User: The target is a phage tail assembly protein from Aliarcobacter butzleri.

Target sequence: MNTTGSEKVKAYIGDMELEFETPLNVGGKEISKITLREPTVEDLEAVEHMESKLRQTYTIIANIGGFTVDEVRKFPSQVFMRLQEKVSPFLF

Starting nanobody, numbered sequentially along the chain: QLQLVESGGGLVQAGGSMRLSCAASGSIIKYILGWHRQAPGKQRELVAAIGLVNAIYDDSVKGRFTISRDNTKNTVYLQMNSLKVEDTAVYYCARWNYLTNEADYWGQGTQVTVSS

Backbone model:
């Protein structure tokens, strides 16, 4: 901790967004953007017990993105990879 | 394009301290960053890595090294205390891939030499 008596922090990082040139089909709906809200401690706790990093990742993406796990599990790998990059620093 | 530039290496006496810095070309919020080292004749090995919540350390450096991040300066630090001759290596800043458990991007490295 690099402080000189007290620490000042930015309380929020903010939402994470991924926009698509070609719409993504999710559950029969076409979407042009995914927005992931910043995870809370509760979101992290909900996946803490899972042994699979992949399962932790797609579960938290589902929770903070407003999808079902089944929907996220069917995302194209390229889309998933970009979402996991955004969330993985929180899961580490 | 991500660029990682290490600094702070050099020569230090055994038992001494040194701090390495890794400056990134842009925001580090979306990265897990860490340090690896490569001693002569050995393979590159993980030293420490840090995300937004946790840090991990190789057993050989626990209690002696501390990794930290400053998101406002886009910089990761490695504070190395109680240095041993065995810590002599080139230290690399690297981006860590959470799913593969491997570094997938590397800085140029900085030499740390610990003399007895």
């Amino acid at each position: 901790m690099n402080t000189t008596g007290s620490e000042k922090v930015k309380a929020y990082i903010g939402d994470m967004e991924l926009e698509f040139e070609t719409p993504l089909n999710v559950g029969g709906k076409e979407i042009s953007k995914i927005t992931l809200r910043e995870p809370t401690v509760e979101d992290l706790e909900a996946v803490e017990h899972m042994e699979s990093k992949l399962r932790q990742t797609y579960t938290i993406i589902a929770n903070i993105g407003g999808f079902t796990v089944d929907e996220v599990r069917k995302f194209p790998s390229q889309v998933f990879m970009r979402l996991q990059e955004k969330v993985s620093p929180f899961l580490f | 394009q991500l660029q990682l530039v290490e600094s702070g290496g050099g020569l230090v006496q055994a038992g001494g301290s040194m701090r390495l810095s890794c400056a990134a070309s842009g925001s580090i919020i979306k990265y897990i960053l860490g340090w690896h080292r490569q001693a002569p004749g050995k393979q590159r090995e993980l030293v420490a890595a840090i995300g937004l919540v946790n840090a991990i350390y190789d057993d050989s450096v626990k209690g002696r090294f501390t990794i930290s991040r400053d998101n406002t300066k886009n910089t990761v630090y490695l504070q190395m205390n109680s240095l041993k001759v065995e810590d002599t290596a080139v230290y690399y800043c690297a981006r860590w891939n959470y799913l593969t458990n491997e570094a997938d991007y590397w800085g140029q490295g900085t030499q740390v030499t610990v003399s007895s």

Expert: All structures and outcomes here come from predictions of the interface, not from measurements.

User: What happens with Tyr98 to Phe and Leu99 to Tyr in the binder's CDR3?

Expert: This mutant is expected to be a stronger binder and becomes the working design. Phe98 loses a hydrogen bond to target Gln56 but still rests against Lys53, Ser88, Leu91 and Phe92. Tyr99 keeps leucine's contacts with target Lys53 and Gln84, reaches Ser88 and hydrogen-bonds to Thr57. That wider reach may outweigh the losses, which include binder Ile32's contact with target Ser88.

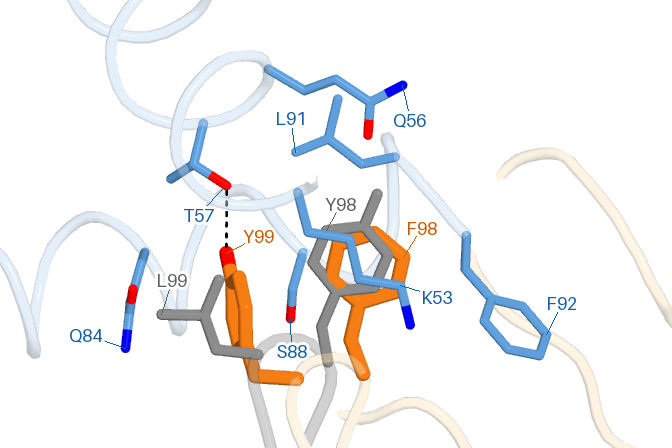
Tyr98 to Phe and Leu99 to Tyr near target Lys53, Gln56 and Thr57, with old side chains gray, new ones orange and target residues blue. Dashes in these pictures mark polar contacts in a single prediction; only those that persist from model to model count as bonds in the text.

User: What about Ile29 to Leu and Tyr31 to Leu in CDR1?

Expert: The calculation strongly disfavors the pair. Position 29 still meets target Ile13 and position 31 still grazes target Pro89, so the contacts do not explain the drop.

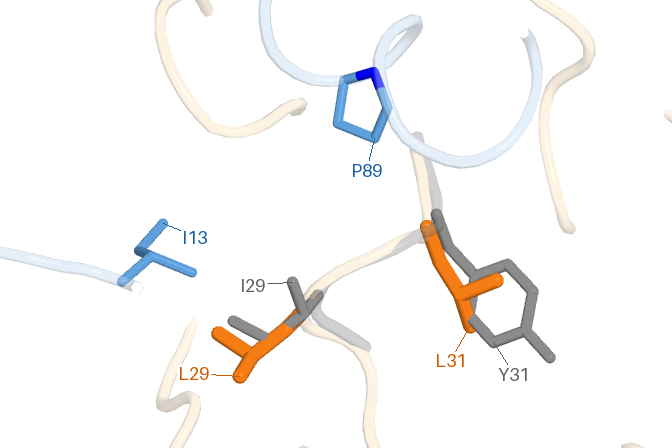
Ile29 to Leu and Tyr31 to Leu beside target Ile13 and Pro89.

User: And Ala49 to Phe with Ile50 to Phe in CDR2?

Expert: A much weaker binder is expected, with no reliable placement on the target. Ala49 sits against target Phe92, which Ile50 only brushes, and there may be no room for two more rings.

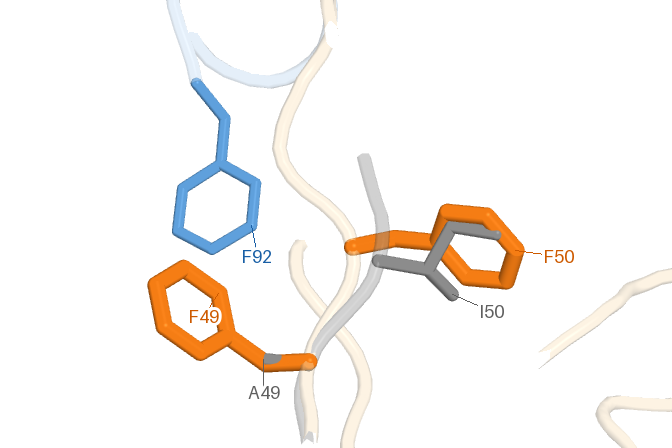
Ala49 to Phe and Ile50 to Phe, overlaid on the earlier pose near target Phe92.

User: How does Lys30 to Asp in CDR1 fare?

Expert: It is heavily disfavored, and its binding geometry is uncertain. Lys30 lies at the fringe of target Glu85 and Pro89, so a negative charge here may be repelled by the glutamate.

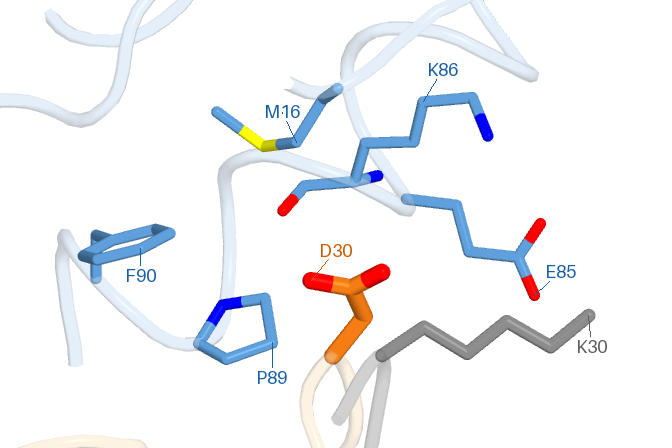
Lys30 to Asp, overlaid on the earlier pose near target Glu85, Lys86 and Pro89.

User: What does Asn101 to Asp in CDR3 do?

Expert: The calculation favors it, and it joins the working design. The hydrogen bond to target Lys53 becomes a salt bridge, which probably helps by adding charge attraction without extra bulk. Binder Ile32 also regains contact with target Ser88.

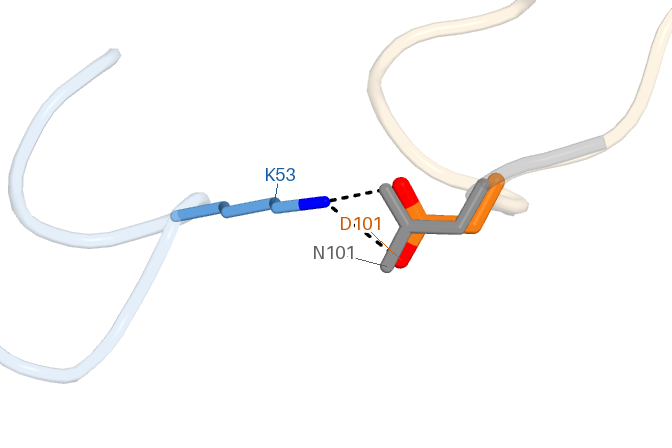
Asn101 to Asp beside target Lys53.

User: What about Ile32 to Leu in CDR1?

Expert: This mutant is expected to bind far more weakly. Ile32 fits against target Ser88, Pro89 and Phe92, whereas leucine yields no dependable complex. Both are hydrophobic and equal in size, so the branching pattern seems to matter.

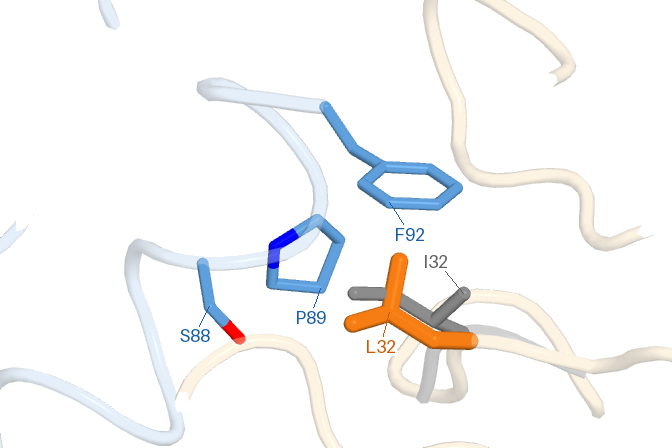
Ile32 to Leu beside target Ser88, Pro89 and Phe92.

User: And Ile50 to Tyr with Leu52 to Trp in CDR2?

Expert: They are strongly disfavored, leaving the binder's position unresolved. Ile50 only skims target Phe92, but Leu52 nestles among target Ile13, Pro89 and Phe90, with a backbone-to-backbone hydrogen bond to Pro89. Larger rings may disrupt that close approach, though either edit could be responsible.

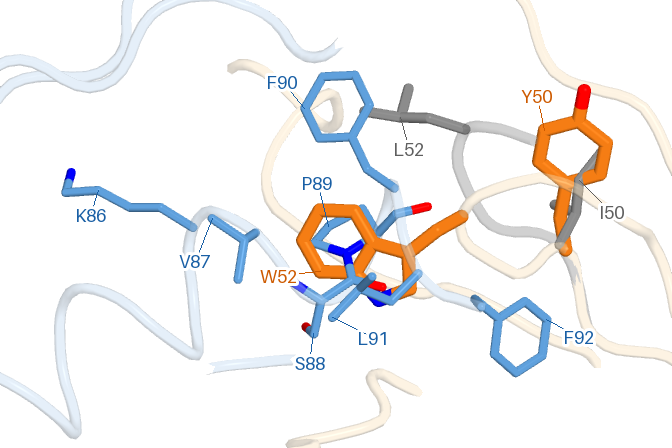
Ile50 to Tyr and Leu52 to Trp, overlaid on the earlier pose near target Pro89, Phe90 and Phe92.

User: How about Gly51 to Lys in the same loop?

Expert: Much weaker binding is predicted, without a trustworthy arrangement. Gly51 lies just within reach of target Pro89 and Phe92, where a long, charged side chain may be hard to accommodate.

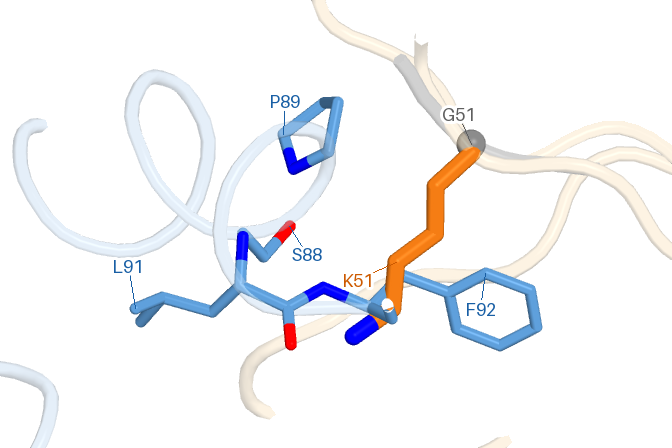
Gly51 to Lys, overlaid on the earlier pose near target Pro89 and Phe92.

User: And Gly51 to Asn?

Expert: This is also sharply disfavored and cannot be placed reliably. Asparagine is smaller than lysine and neutral, which suggests that the loop needs glycine's tiny size or backbone freedom beside target Pro89 and Phe92.

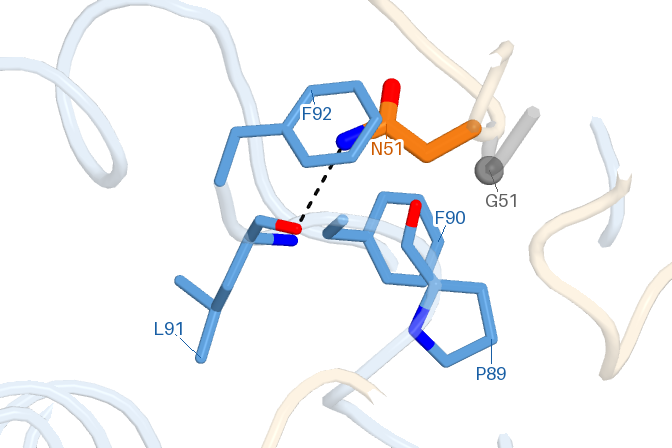
Gly51 to Asn beside target Pro89, Phe90, Leu91 and Phe92.

User: What about Ile29 to Tyr with Gly51 to Leu?

Expert: The mutant is expected to be a far weaker binder, with no clear binding mode. Tyrosine may disturb the contact Ile29 makes with target Ile13, but losing the glycine could be enough by itself.

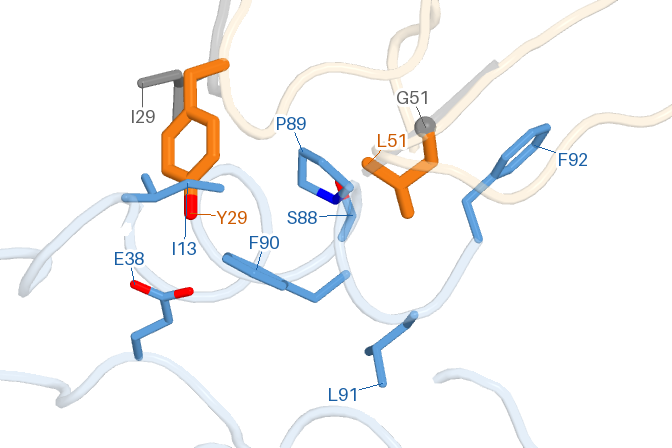
Ile29 to Tyr and Gly51 to Leu, overlaid on the earlier pose near target Ile13, Pro89 and Phe92.

User: What happens with Lys30 to Tyr in CDR1 and Ile56 to Lys in CDR2?

Expert: The pair is favored, and both edits enter the working design. Where Lys30 hardly reaches target Glu85 and Pro89, Tyr30 lies against target Met16 and Lys86. Lys56 retains isoleucine's contact with target Phe92, presumably through its hydrocarbon stem, while binder Ile32 loses target Ser88. The new ring packing plausibly explains the gain, but neither edit is tested alone.

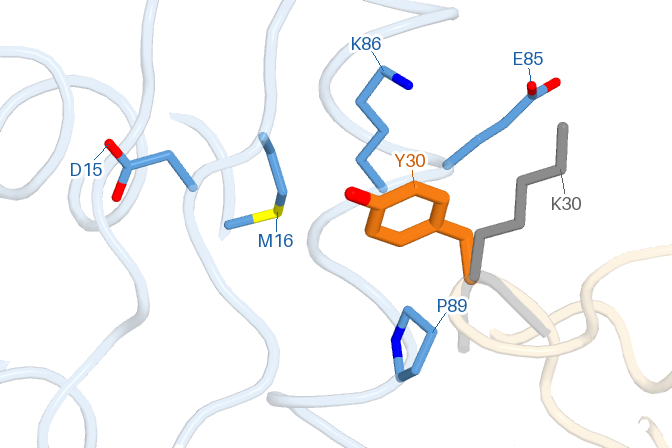
Lys30 to Tyr beside target Met16, Glu85 and Lys86.

User: What if Phe98 to Tyr and Tyr99 to Phe swap the CDR3 rings?

Expert: The swap is expected to give a weaker binder. Tyr98 recovers the hydrogen bond to target Gln56, and binder Ile32 touches target Ser88 again. Phe99, however, trades target Ser88 for Leu54 and Phe80 and loses the hydrogen bonds Tyr99 now makes to target Thr57 and the Gln84 backbone. The hydroxyl appears more useful at 99 than at 98.

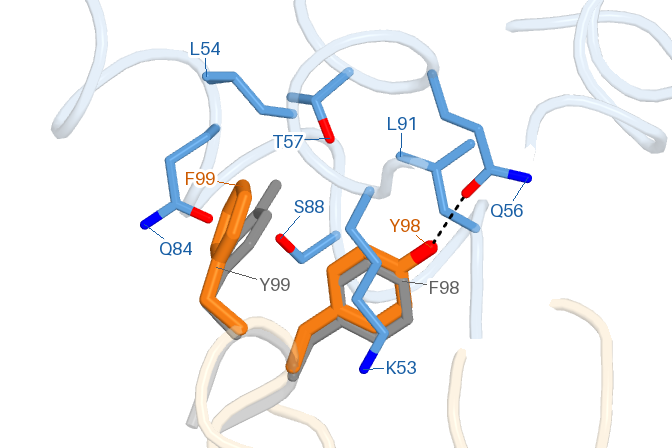
Phe98 to Tyr and Tyr99 to Phe beside target Gln56, Thr57 and Gln84.

User: And Phe98 to Val with Tyr99 to Trp?

Expert: The calculation disfavors these by a wide margin and gives no convincing complex. Valine probably cannot span target Lys53, Ser88, Leu91 and Phe92 as the ring does, and tryptophan lacks the hydroxyl that bonds to target Thr57.

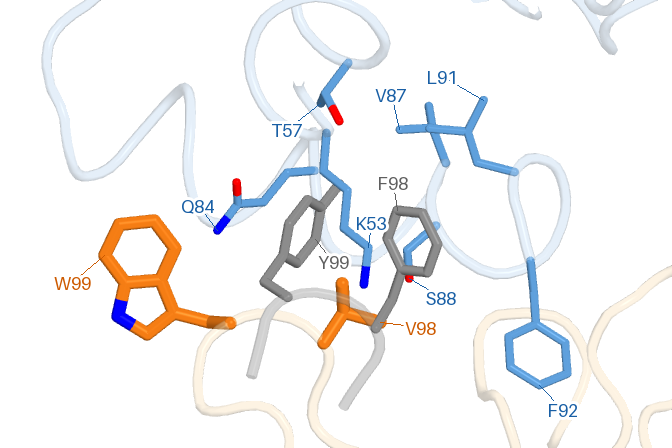
Phe98 to Val and Tyr99 to Trp, overlaid on the earlier pose near target Lys53, Thr57 and Leu91.

User: How do Tyr30 to Arg and Gly51 to Asn fare?

Expert: Predicted binding is much weaker, and the new contacts are uncertain. The ring against target Met16 and Lys86 is gone, but Asn51 is already strongly disfavored alone, so this says little about arginine.

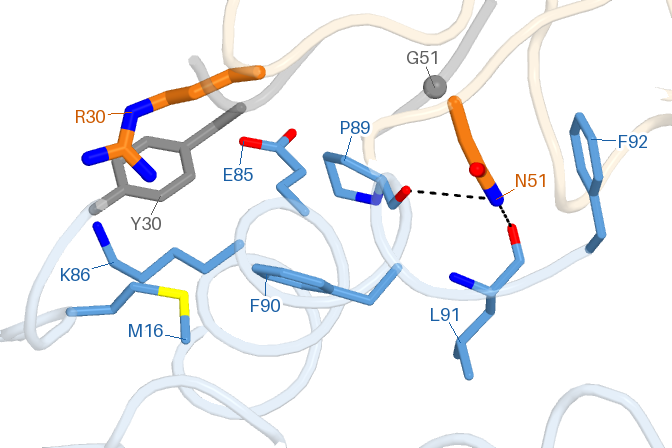
Tyr30 to Arg and Gly51 to Asn beside target Met16, Lys86 and Pro89.

User: What about Leu52 to Val in CDR2 with Trp96 to Leu in CDR3?

Expert: This mutant is heavily disfavored and has no well-defined placement. Both side chains shrink, possibly leaving gaps where Leu52 meets target Ile13, Pro89 and Phe90 and where Trp96 meets target Phe92.

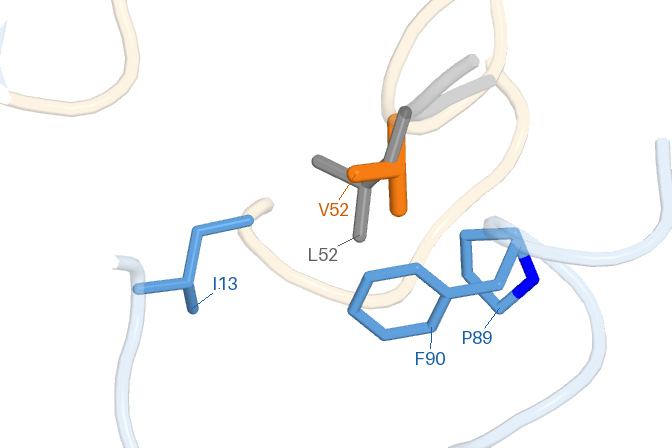
Leu52 to Val, overlaid on the earlier pose near target Ile13, Pro89 and Phe90.

User: And Trp96 to Tyr with Asp101 to Asn?

Expert: A far weaker binder is expected. Trp96 leans on target Phe92, whereas Tyr96 makes no consistent contact, and the salt bridge to target Lys53 reverts to a hydrogen bond. Asparagine is already the less favored choice at 101, and the smaller ring probably adds to the cost.

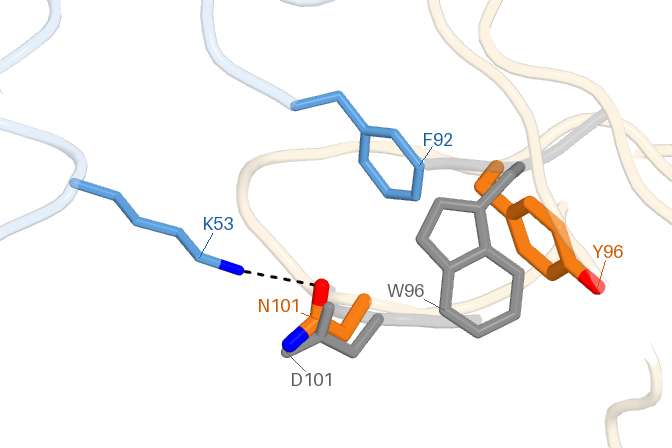
Trp96 to Tyr and Asp101 to Asn beside target Phe92 and Lys53.

User: What about Tyr99 to Glu with Asp101 to Trp?

Expert: The calculation strongly disfavors them and cannot settle on a complex. Likely causes are the loss of the tyrosine against target Thr57 and Gln84 and of the aspartate paired with target Lys53. An acid at 99 does not appear to compensate.

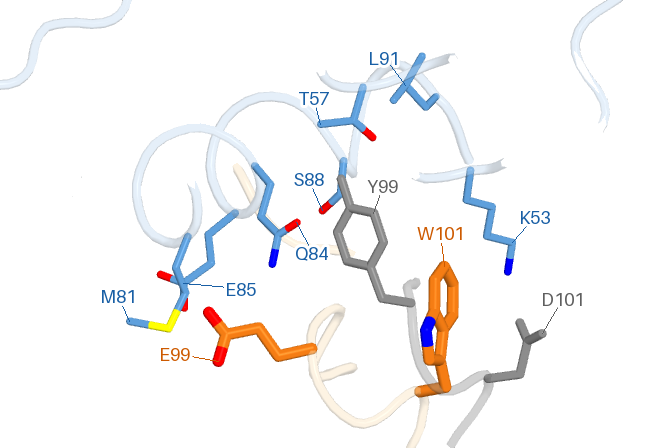
Tyr99 to Glu and Asp101 to Trp, overlaid on the earlier pose near target Lys53, Thr57 and Gln84.

User: Which design comes out best overall?

Expert: It is the working design carrying Lys30 to Tyr, Ile56 to Lys, Tyr98 to Phe, Leu99 to Tyr and Asn101 to Asp. It is expected to be a much stronger binder than the start, with moderate confidence in its modelled interface.

Its sequence: QLQLVESGGGLVQAGGSMRLSCAASGSIIYYILGWHRQAPGKQRELVAAIGLVNAKYDDSVKGRFTISRDNTKNTVYLQMNSLKVEDTAVYYCARWNFYTDEADYWGQGTQVTVSS

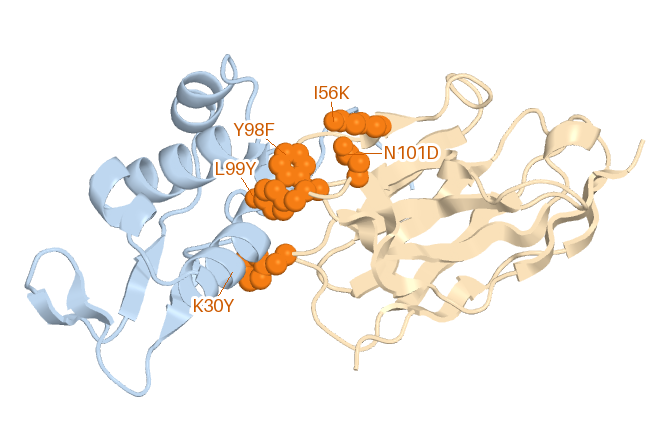
The whole final complex, with the target pale blue, the binder pale orange and side chains that differ from the start as orange spheres.

User: What does this target want from a binder?

Expert: The predictions favor close hydrophobic packing around target Pro89 to Phe92. Binder Ile32, Ala49, Lys56, Trp96 and Phe98 surround target Phe92, whose backbone hydrogen-bonds to binder Asn54. Binder Leu52 and Val53 cover target Phe90, and Ile29 joins Leu52 against target Ile13.

Around that core, they favor an acid at 101 for target Lys53 and a tyrosine at 99 that both packs and hydrogen-bonds at target Thr57 and Gln84. A ring at 30 against target Met16 and Lys86 is also favored, at least alongside Lys56.

They disfavor replacing Gly51, changing the branching of Ile32 or putting aspartate at 30. Paired edits also argue, less specifically, against larger rings at 49, 50 and 52 and against smaller side chains at 52, 96 and 98.